Fitting a minibinder to a BC1872 family protein

A surface that mixes charged and greasy groups poses an awkward chemical problem. Burying hydrophobic side chains is favorable, but any carboxylate or backbone amide buried with them gives up its water and needs a new partner. This site, on a BC1872 family protein from Paenibacillus, had that mixture, with acidic, aromatic and aliphatic residues spread over strands, loops and helices.

The target sequence: MTREEILKLEGRLLDAAVAKHVMGWTDFTPIDPDYDFTVRANGRNSNYATSPDGKRTWFPVYHREISSAWEVLNKLIQLGMEINVGFYEKWDCAIDYRGTQYDEQAETAPEAICKASLLAVLGI

The starting minibinder, 85 residues long: NKEVEELDKKIIATYAEAEATDDPREKMRLFNQVLFQYGKSERRKESPGEENPEALEIVKKVLFFFSQKKNYFFIFLFPPLSLLQ

The predicted pose of the binder on its target:
């Protein structure tokens, strides 16, 4: 993915990218951007994947739920990153990893965290 | 401590770059960099005698700048010492 593609991600597409690249989820179903979680009339799910501990379930709404975004921060800490989250006219997430700084601003803290975390993990 | 001295010099240089920068977003990035450098320097200090007054004054200016923002919020997060190599 390019930096420009990451910065344009929104909603459940942003969540899926975070789940895949940052949080280690695998085997994604199709992504339905209109719903957080969905069970179709035929009993099949969208927005579903295999969690890092092997459970088949809906990936979290990282871009909107602050508790889910906090799990992303905890993961980044475990990877050895340093993080500054602040509000300076917009929400800002700044990440230092091995001397390189990754920054992104967004209208909400979860969005800023998600986008900055993707930039840091992907090194772009 | 040579590592502390190098980080404090980076704080001074980074702030000078931020003052020369007209782009508000780049200025914010450089101020965040000062704060990362400060955190690293403080964690490596072994005694109060290692304090660099110029670097400390710069950090105070950066923190004051952030405190002037309406409804500001600010959190540092870094790994525990056992995860820092």
């Amino acid at each position: 993915m390019t930096r420009e593609e990451i910065l344009k991600l929104e909603g459940r597409l942003l969540d899926a990218a975070v789940a895949k690249h940052v949080m280690g989820w695998t085997d994604f179903t199709p992504i339905d951007p209109d719903y957080d979680f969905t069970v179709r009339a035929n009993g099949r799910n969208s927005n579903y994947a295999t969690s890092p501990d092997g459970k088949r379930t809906w990936f979290p709404v990282y871009h909107r739920e602050i508790s889910s975004a906090w799990e992303v921060l905890n993961k980044l800490i475990q990877l050895g990153m340093e993080i500054n989250v602040g509000f300076y006219e917009k929400w800002d997430c700044a990440i230092d990893y091995r001397g390189t700084q990754y920054d992104e601003q967004a209208e909400t803290a979860p969005e800023a965290i998600c986008k900055a975390s993707l930039l840091a993990v992907l090194g772009i | 401590n040579k590592e502390v001295e190098e980080l404090d010099k980076k704080i001074i240089a980074t702030y000078a770059e931020a003052e020369a920068t007209d782009d508000p977003r780049e200025k914010m990035r450089l101020f965040n960099q000062v704060l990362f450098q400060y955190g690293k320097s403080e964690r490596r200090k072994e005694s109060p005698g290692e304090e660099n007054p110029e670097a400390l004054e710069i950090v105070k200016k950066v923190l004051f700048f952030f405190s002037q923002k309406k409804n500001y919020f600010f959190i540092f997060l870094f790994p525990p010492l056992s995860l820092l190599q």

Every gain, loss or tie described here was a computational estimate, as was every structure, and none was measured. Each design added binder mutations to the parent, meaning the best design up to that point. The starting sequence had no reliably predicted position on the target.

The first design, M28W+Q33H+F76Y, left predicted affinity about the same. It put aromatic rings at two positions in the binder's second helix and added a hydroxyl to a ring on its strand. The binder still could not be placed with confidence, so there were no dependable contacts to compare, and the starting sequence remained the parent.

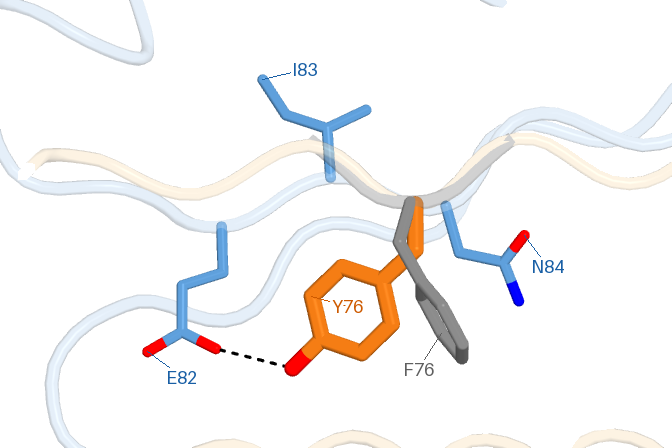
Binder mutation F76Y near target E82, I83 and N84, with the old side chain in gray, the new one in orange and target residues in blue. The close-ups each come from a single predicted structure, whose polar contacts are dashed; a bond that most other predictions lack is treated as absent in the text.

K40V+F74V+L84Y ranked lower. It removed a positive charge from the second helix, shrank a strand aromatic and put a tyrosine in the tail. With no settled binding mode before or after, the decline could not be traced to a contact.

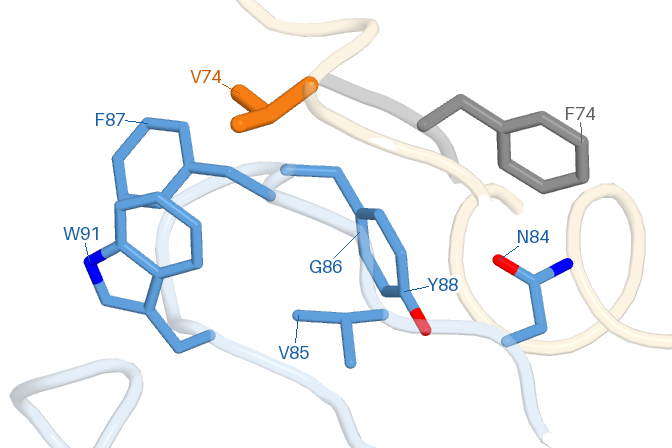
Binder mutation F74V beside the target stretch from N84 to Y88, along with W91.

With F36R+F66L, computed binding went down. A ring on the second helix became a flexible cation, and one on the third helix became a smaller aliphatic group. An arginine might seem a natural match for an acidic surface, but no trustworthy complex emerged.

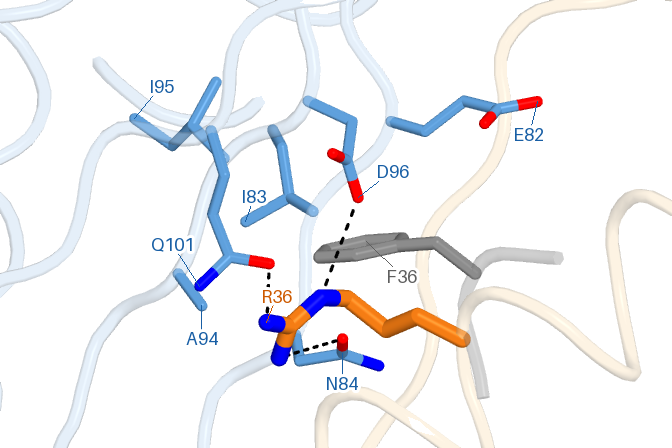
Binder mutation F36R, with target residues including E82, N84 and D96.

F36H+I75V+L77M was predicted to impair binding. Histidine kept a ring at binder position 36, though a smaller, more polar one, and both strand substitutions stayed hydrophobic. The placement remained too uncertain to explain the loss.

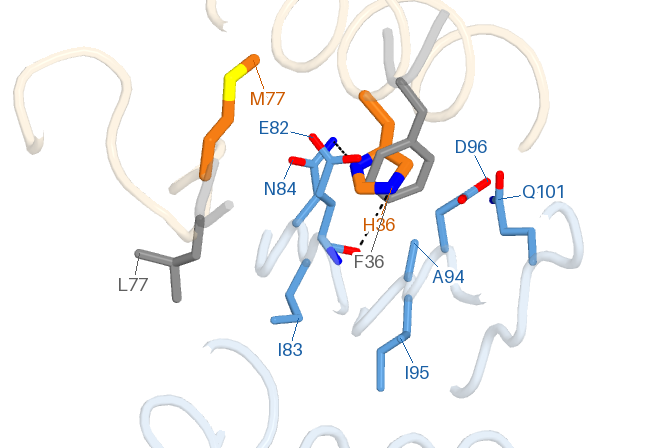
Binder mutations F36H and L77M, with target residues including E82, I83, N84 and D96.

N32F+F36Y+R43M also ranked below the starting sequence. It traded an amide and a charge on the second helix for hydrophobic groups and gave F36 a hydroxyl, again without a convincing complex. Each design that replaced F36 had lost ground, hinting that phenylalanine suited the position, although it was never changed alone.

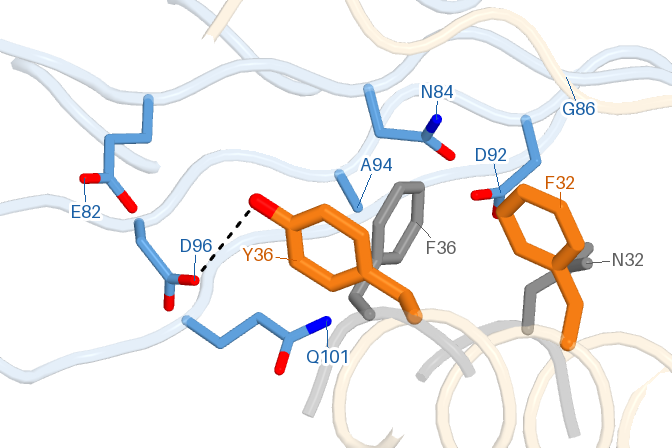
Binder mutations F36Y and N32F, with the old binder overlaid on the new pose and target residues including E82, N84 and D96.

F66K+F73L was predicted to be tolerated, with little change in rank. Contacts did become discernible: binder L73 made a backbone hydrogen bond with target F87 and rested against target W91, while binder K66 grazed target Y88. This looked like the beginning of strand pairing, but it brought no advantage and the parent stayed.

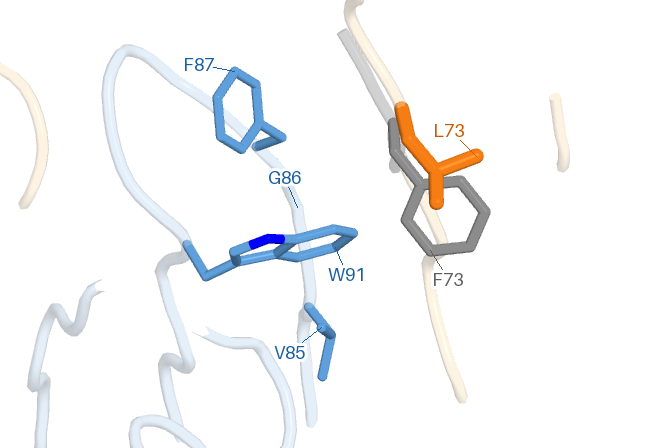
Binder mutation F73L beside target V85, G86, F87 and W91.

Predicted affinity increased greatly with A13E+Q33N+L77I, which became the new parent. The binder now had a defined position. Its new I77 packed against target N84, its N33 lightly touched target Q101, and its E13 made no lasting contact. Elsewhere, binder I75 formed a backbone hydrogen bond with target V85, and binder K40 formed salt bridges with target E82 and D96.

Isoleucine branches at the beta carbon and favors an extended backbone more than leucine does, so L77I may have steadied the strand for pairing. Because the three mutations arrived together, that remained an inference.

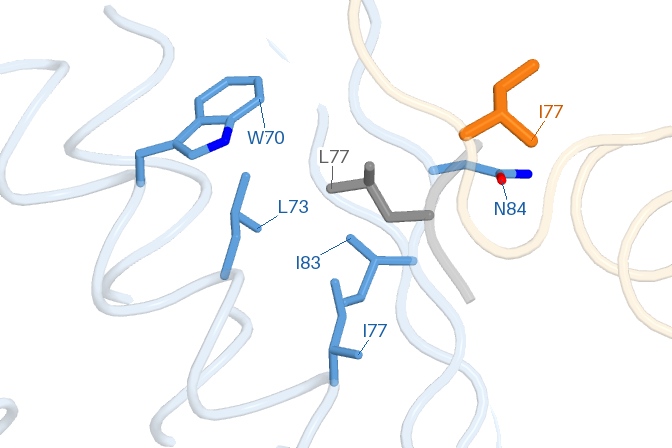
Binder mutation L77I among the target's W70, L73, I77, I83 and N84.

D22K+Q37L+S41R was predicted to be severely damaging, and the defined binding mode disappeared. In the parent, binder Q37 had brushed target D96, while D22 and S41 had no stable partners. Leucine cannot hydrogen bond to a carboxylate, which offered a possible cause, but the two charge changes could also have contributed.

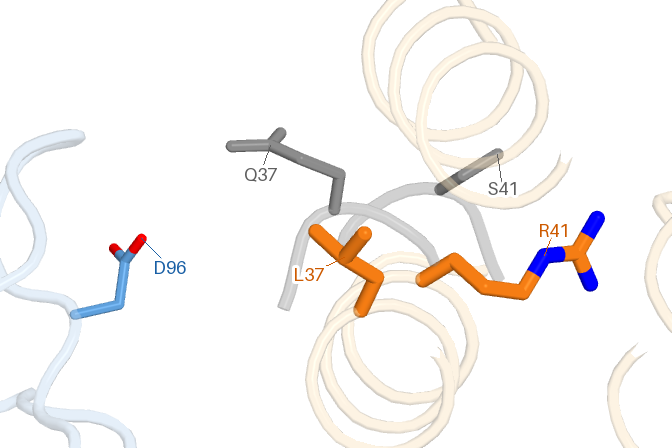
Binder mutations Q37L and S41R, shown with target D96.

F31S+K40R+I77L ranked far below the parent. Binder R40 kept the salt bridges to target E82 and D96, and position 31 lacked a steady target contact either way. The visible losses lay along the strand. Back as leucine, binder residue 77 no longer packed on target N84, and binder Y72, F73 and F74 lost their packing against target Y88, F87 and N84, respectively. Binder F78 did gain contact with target E82. The pattern supported a role for isoleucine at 77, though losing the bulky F31 might also have weakened the binder's own fold.

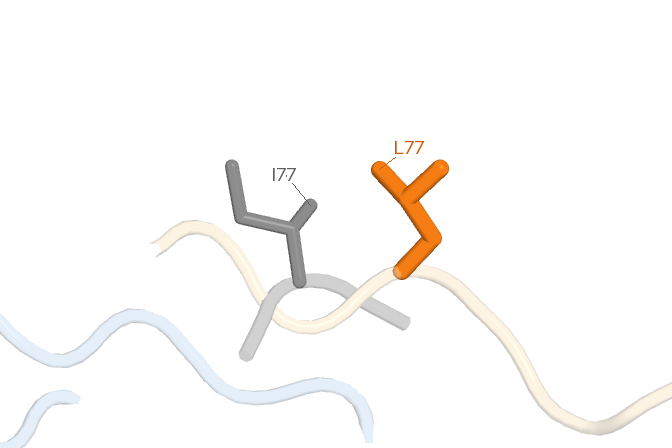
Binder mutation I77L, with the old binder overlaid on the new pose and no target residue close enough to draw.

Computed binding fell steeply for N71L+I75A, which could no longer be placed reliably. Besides its backbone hydrogen bond, binder I75 had packed against target V85 and W91. Alanine can make the same backbone bond, but it offers much less hydrophobic surface and favors strands less, a plausible reason for the decline. The design also replaced binder N71, a loop residue that had just reached target F87.

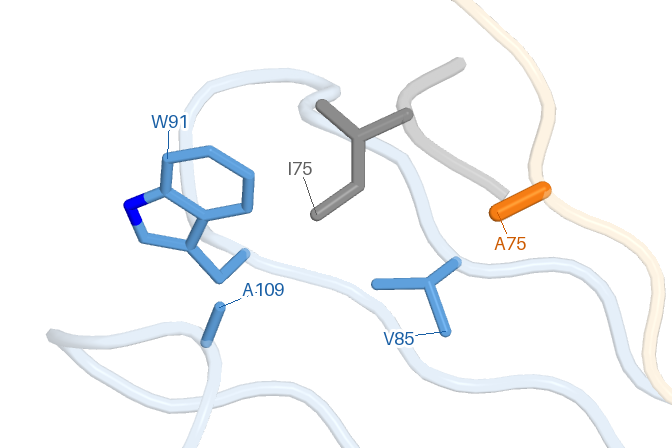
Binder mutation I75A with target V85, W91 and A109, the variant overlaid on the parent's pose.

D22K+G39F was predicted to improve binding and was carried forward as the parent. Neither position contacted the target consistently, before or after, but the binder shifted. Its R25 gave up a salt bridge with target E104, instead hydrogen bonding to the backbone of target Y88 and packing on Y88 and E89. Binder R29 lost a backbone hydrogen bond to target Q101 and its packing on target D103.

Replacing a flexible glycine may have firmed up the second helix, although the contacts did not reveal which mutation caused the shift. D22K had earlier been part of a much weaker design, a reminder that a group's result need not apply to each member.

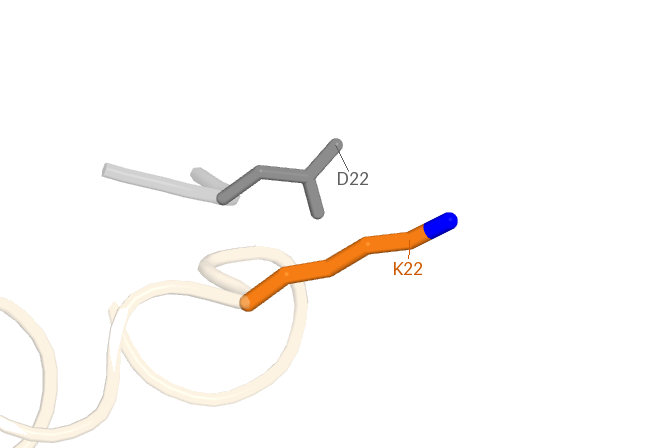
Binder mutation D22K, with no target residue near enough to be drawn.

K40M+S41R brought a large decrease in predicted affinity. Methionine has roughly the reach of lysine, and binder M40 packed on target E82 and D96, but the salt bridges were gone. Covering those carboxylates without a countercharge was probably costly, and the neighboring R41 did not step in as a partner. Binder R25 also lost its hydrogen bonds to target Y88 and Q105. New packing of binder M28 on target E89 and binder F36 on target A94 did not compensate.

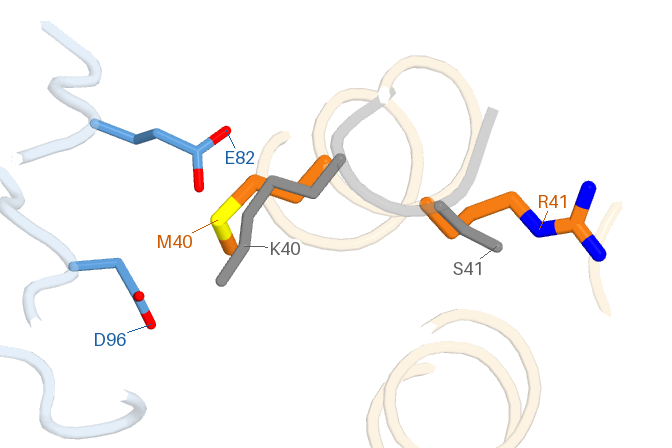
Binder mutations K40M and S41R, shown with target E82 and D96.

E50D+K69Q+N71G ranked much lower and left the binder's position uncertain. All three mutations lay in loops, and only N71 had touched the target, faintly, at F87. So little contact did not explain so large a drop. Glycine may have loosened the loop leading into the binder's strand.

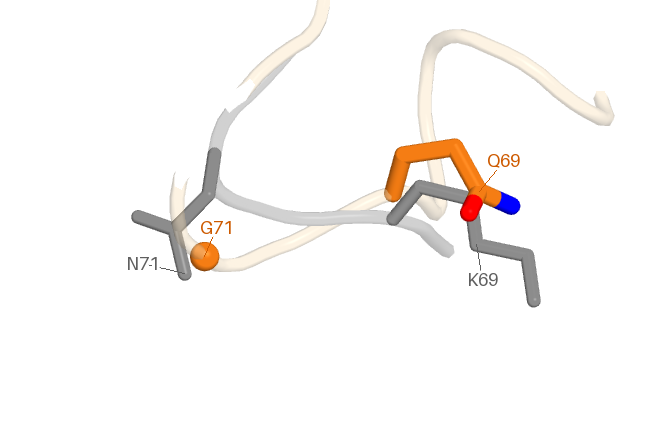
Binder mutations N71G and K69Q, overlaid on the parent's pose, with no target residue within drawing range.

For K40M+S67K, computed binding went down sharply and no dependable complex remained. Binder S67, on the third helix, had no regular contact to lose, whereas K40 had been paired with target E82 and D96. Seeing K40M decline with a different companion strengthened the case for a positive charge there.

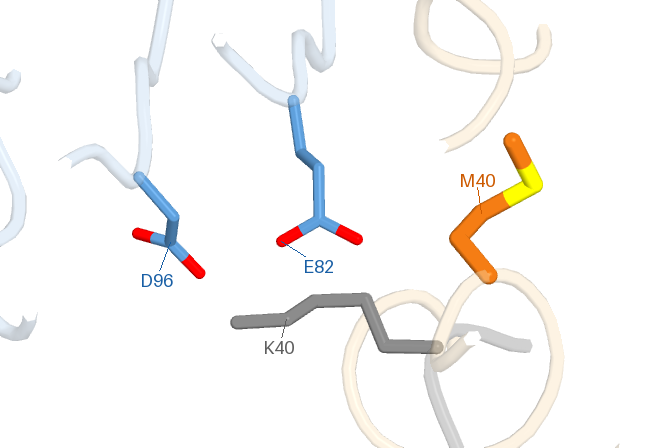
Binder mutation K40M with target E82 and D96, the variant overlaid on the parent's pose.

S67K+N71G was likewise predicted to impair binding heavily. It kept binder K40 and gave up only N71's marginal contact with target F87, yet the binding mode was lost. The approach to the binder's strand may have been structurally sensitive. This also meant that S67K could have contributed to the previous decline.

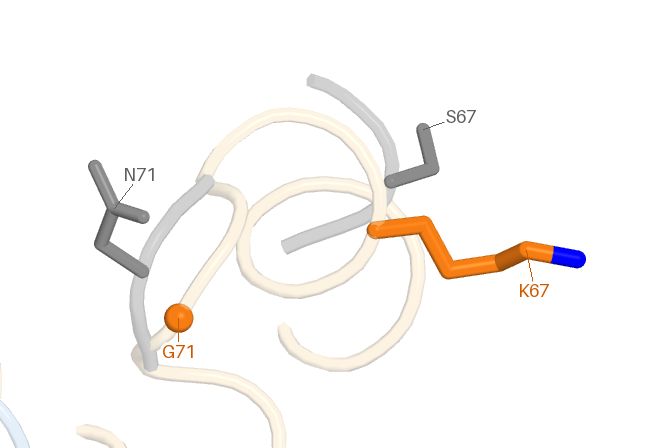
Binder mutations S67K and N71G, overlaid on the parent's pose, with no target residue close enough to show.

K40M+S41R+N71G ranked far lower than the parent. Binder M40 again lay against target E82 and D96 without salt bridges, and neither R41 nor G71 held on to the target. Binder Q37 lost its hydrogen bond to target D96, and R25 lost its packing on target E89 and Q105. A new backbone hydrogen bond from binder F74 to target F87, with extra packing by binder M28 and F36, was not enough, perhaps because the acids had lost polar partners.

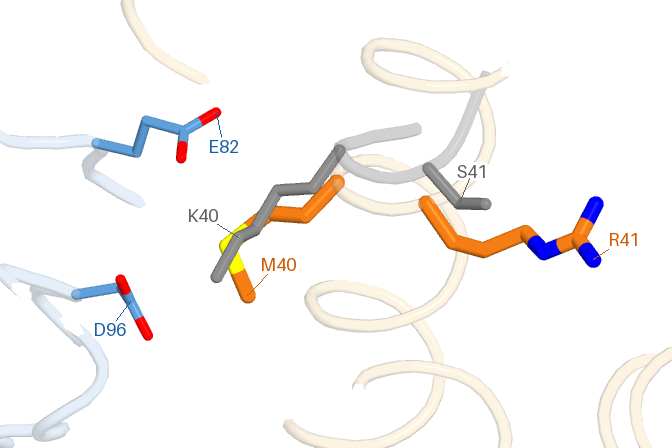
Binder mutations K40M and S41R, drawn beside target E82 and D96.

The best design overall combined A13E+Q33N+L77I with D22K+G39F. It ranked far above the starting sequence and had a confidently predicted interface.

Its sequence: NKEVEELDKKIIETYAEAEATKDPREKMRLFNNVLFQYFKSERRKESPGEENPEALEIVKKVLFFFSQKKNYFFIFIFPPLSLLQ

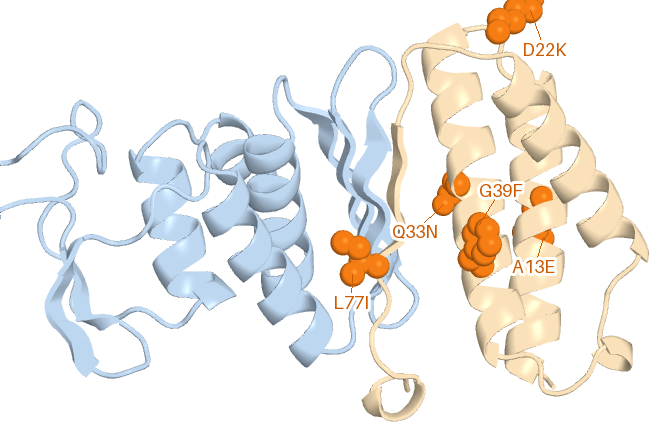
The whole final complex, with the target in pale blue, the binder in pale orange and side chains that differ from the start as orange spheres.

For this target, the predictions favored a strand and a helix working together. Binder F73, I75 and I77 paired through their backbones with target F87, V85 and I83. Large hydrophobic side chains suited that strand, especially beta-branched isoleucine at 75 and 77, the latter packing against the target's own W70 and I77. Binder F73 lay on target W91, and F76 on target N84. Beyond the strand, binder F78, P79, L83 and L84 covered parts of the target between I77 and E82.

On the helix, the models favored phenylalanine at 36, lying over target E82, I83, N84 and D96, surrounded by polar partners. Binder K40 bridged target E82 and D96, and R44 also paired with E82. The amides of binder N32, N33 and Q37 hydrogen bonded to target N84, Q101 and D96, respectively. Binder R25, M28 and R29 gathered around target Y88, with R25 also bonding to target Q105 and R29 to target D103.

The predictions argued against putting hydrophobic residues at binder positions 37 and 40, shrinking I75, returning to leucine at 77, replacing F36 or N71, and adding positive charges at 41 or 67. Since every mutation came in a group, these were tendencies, and the best supported was to keep a well-shaped hydrophobic strand while giving the target's acids charged or hydrogen-bonding partners.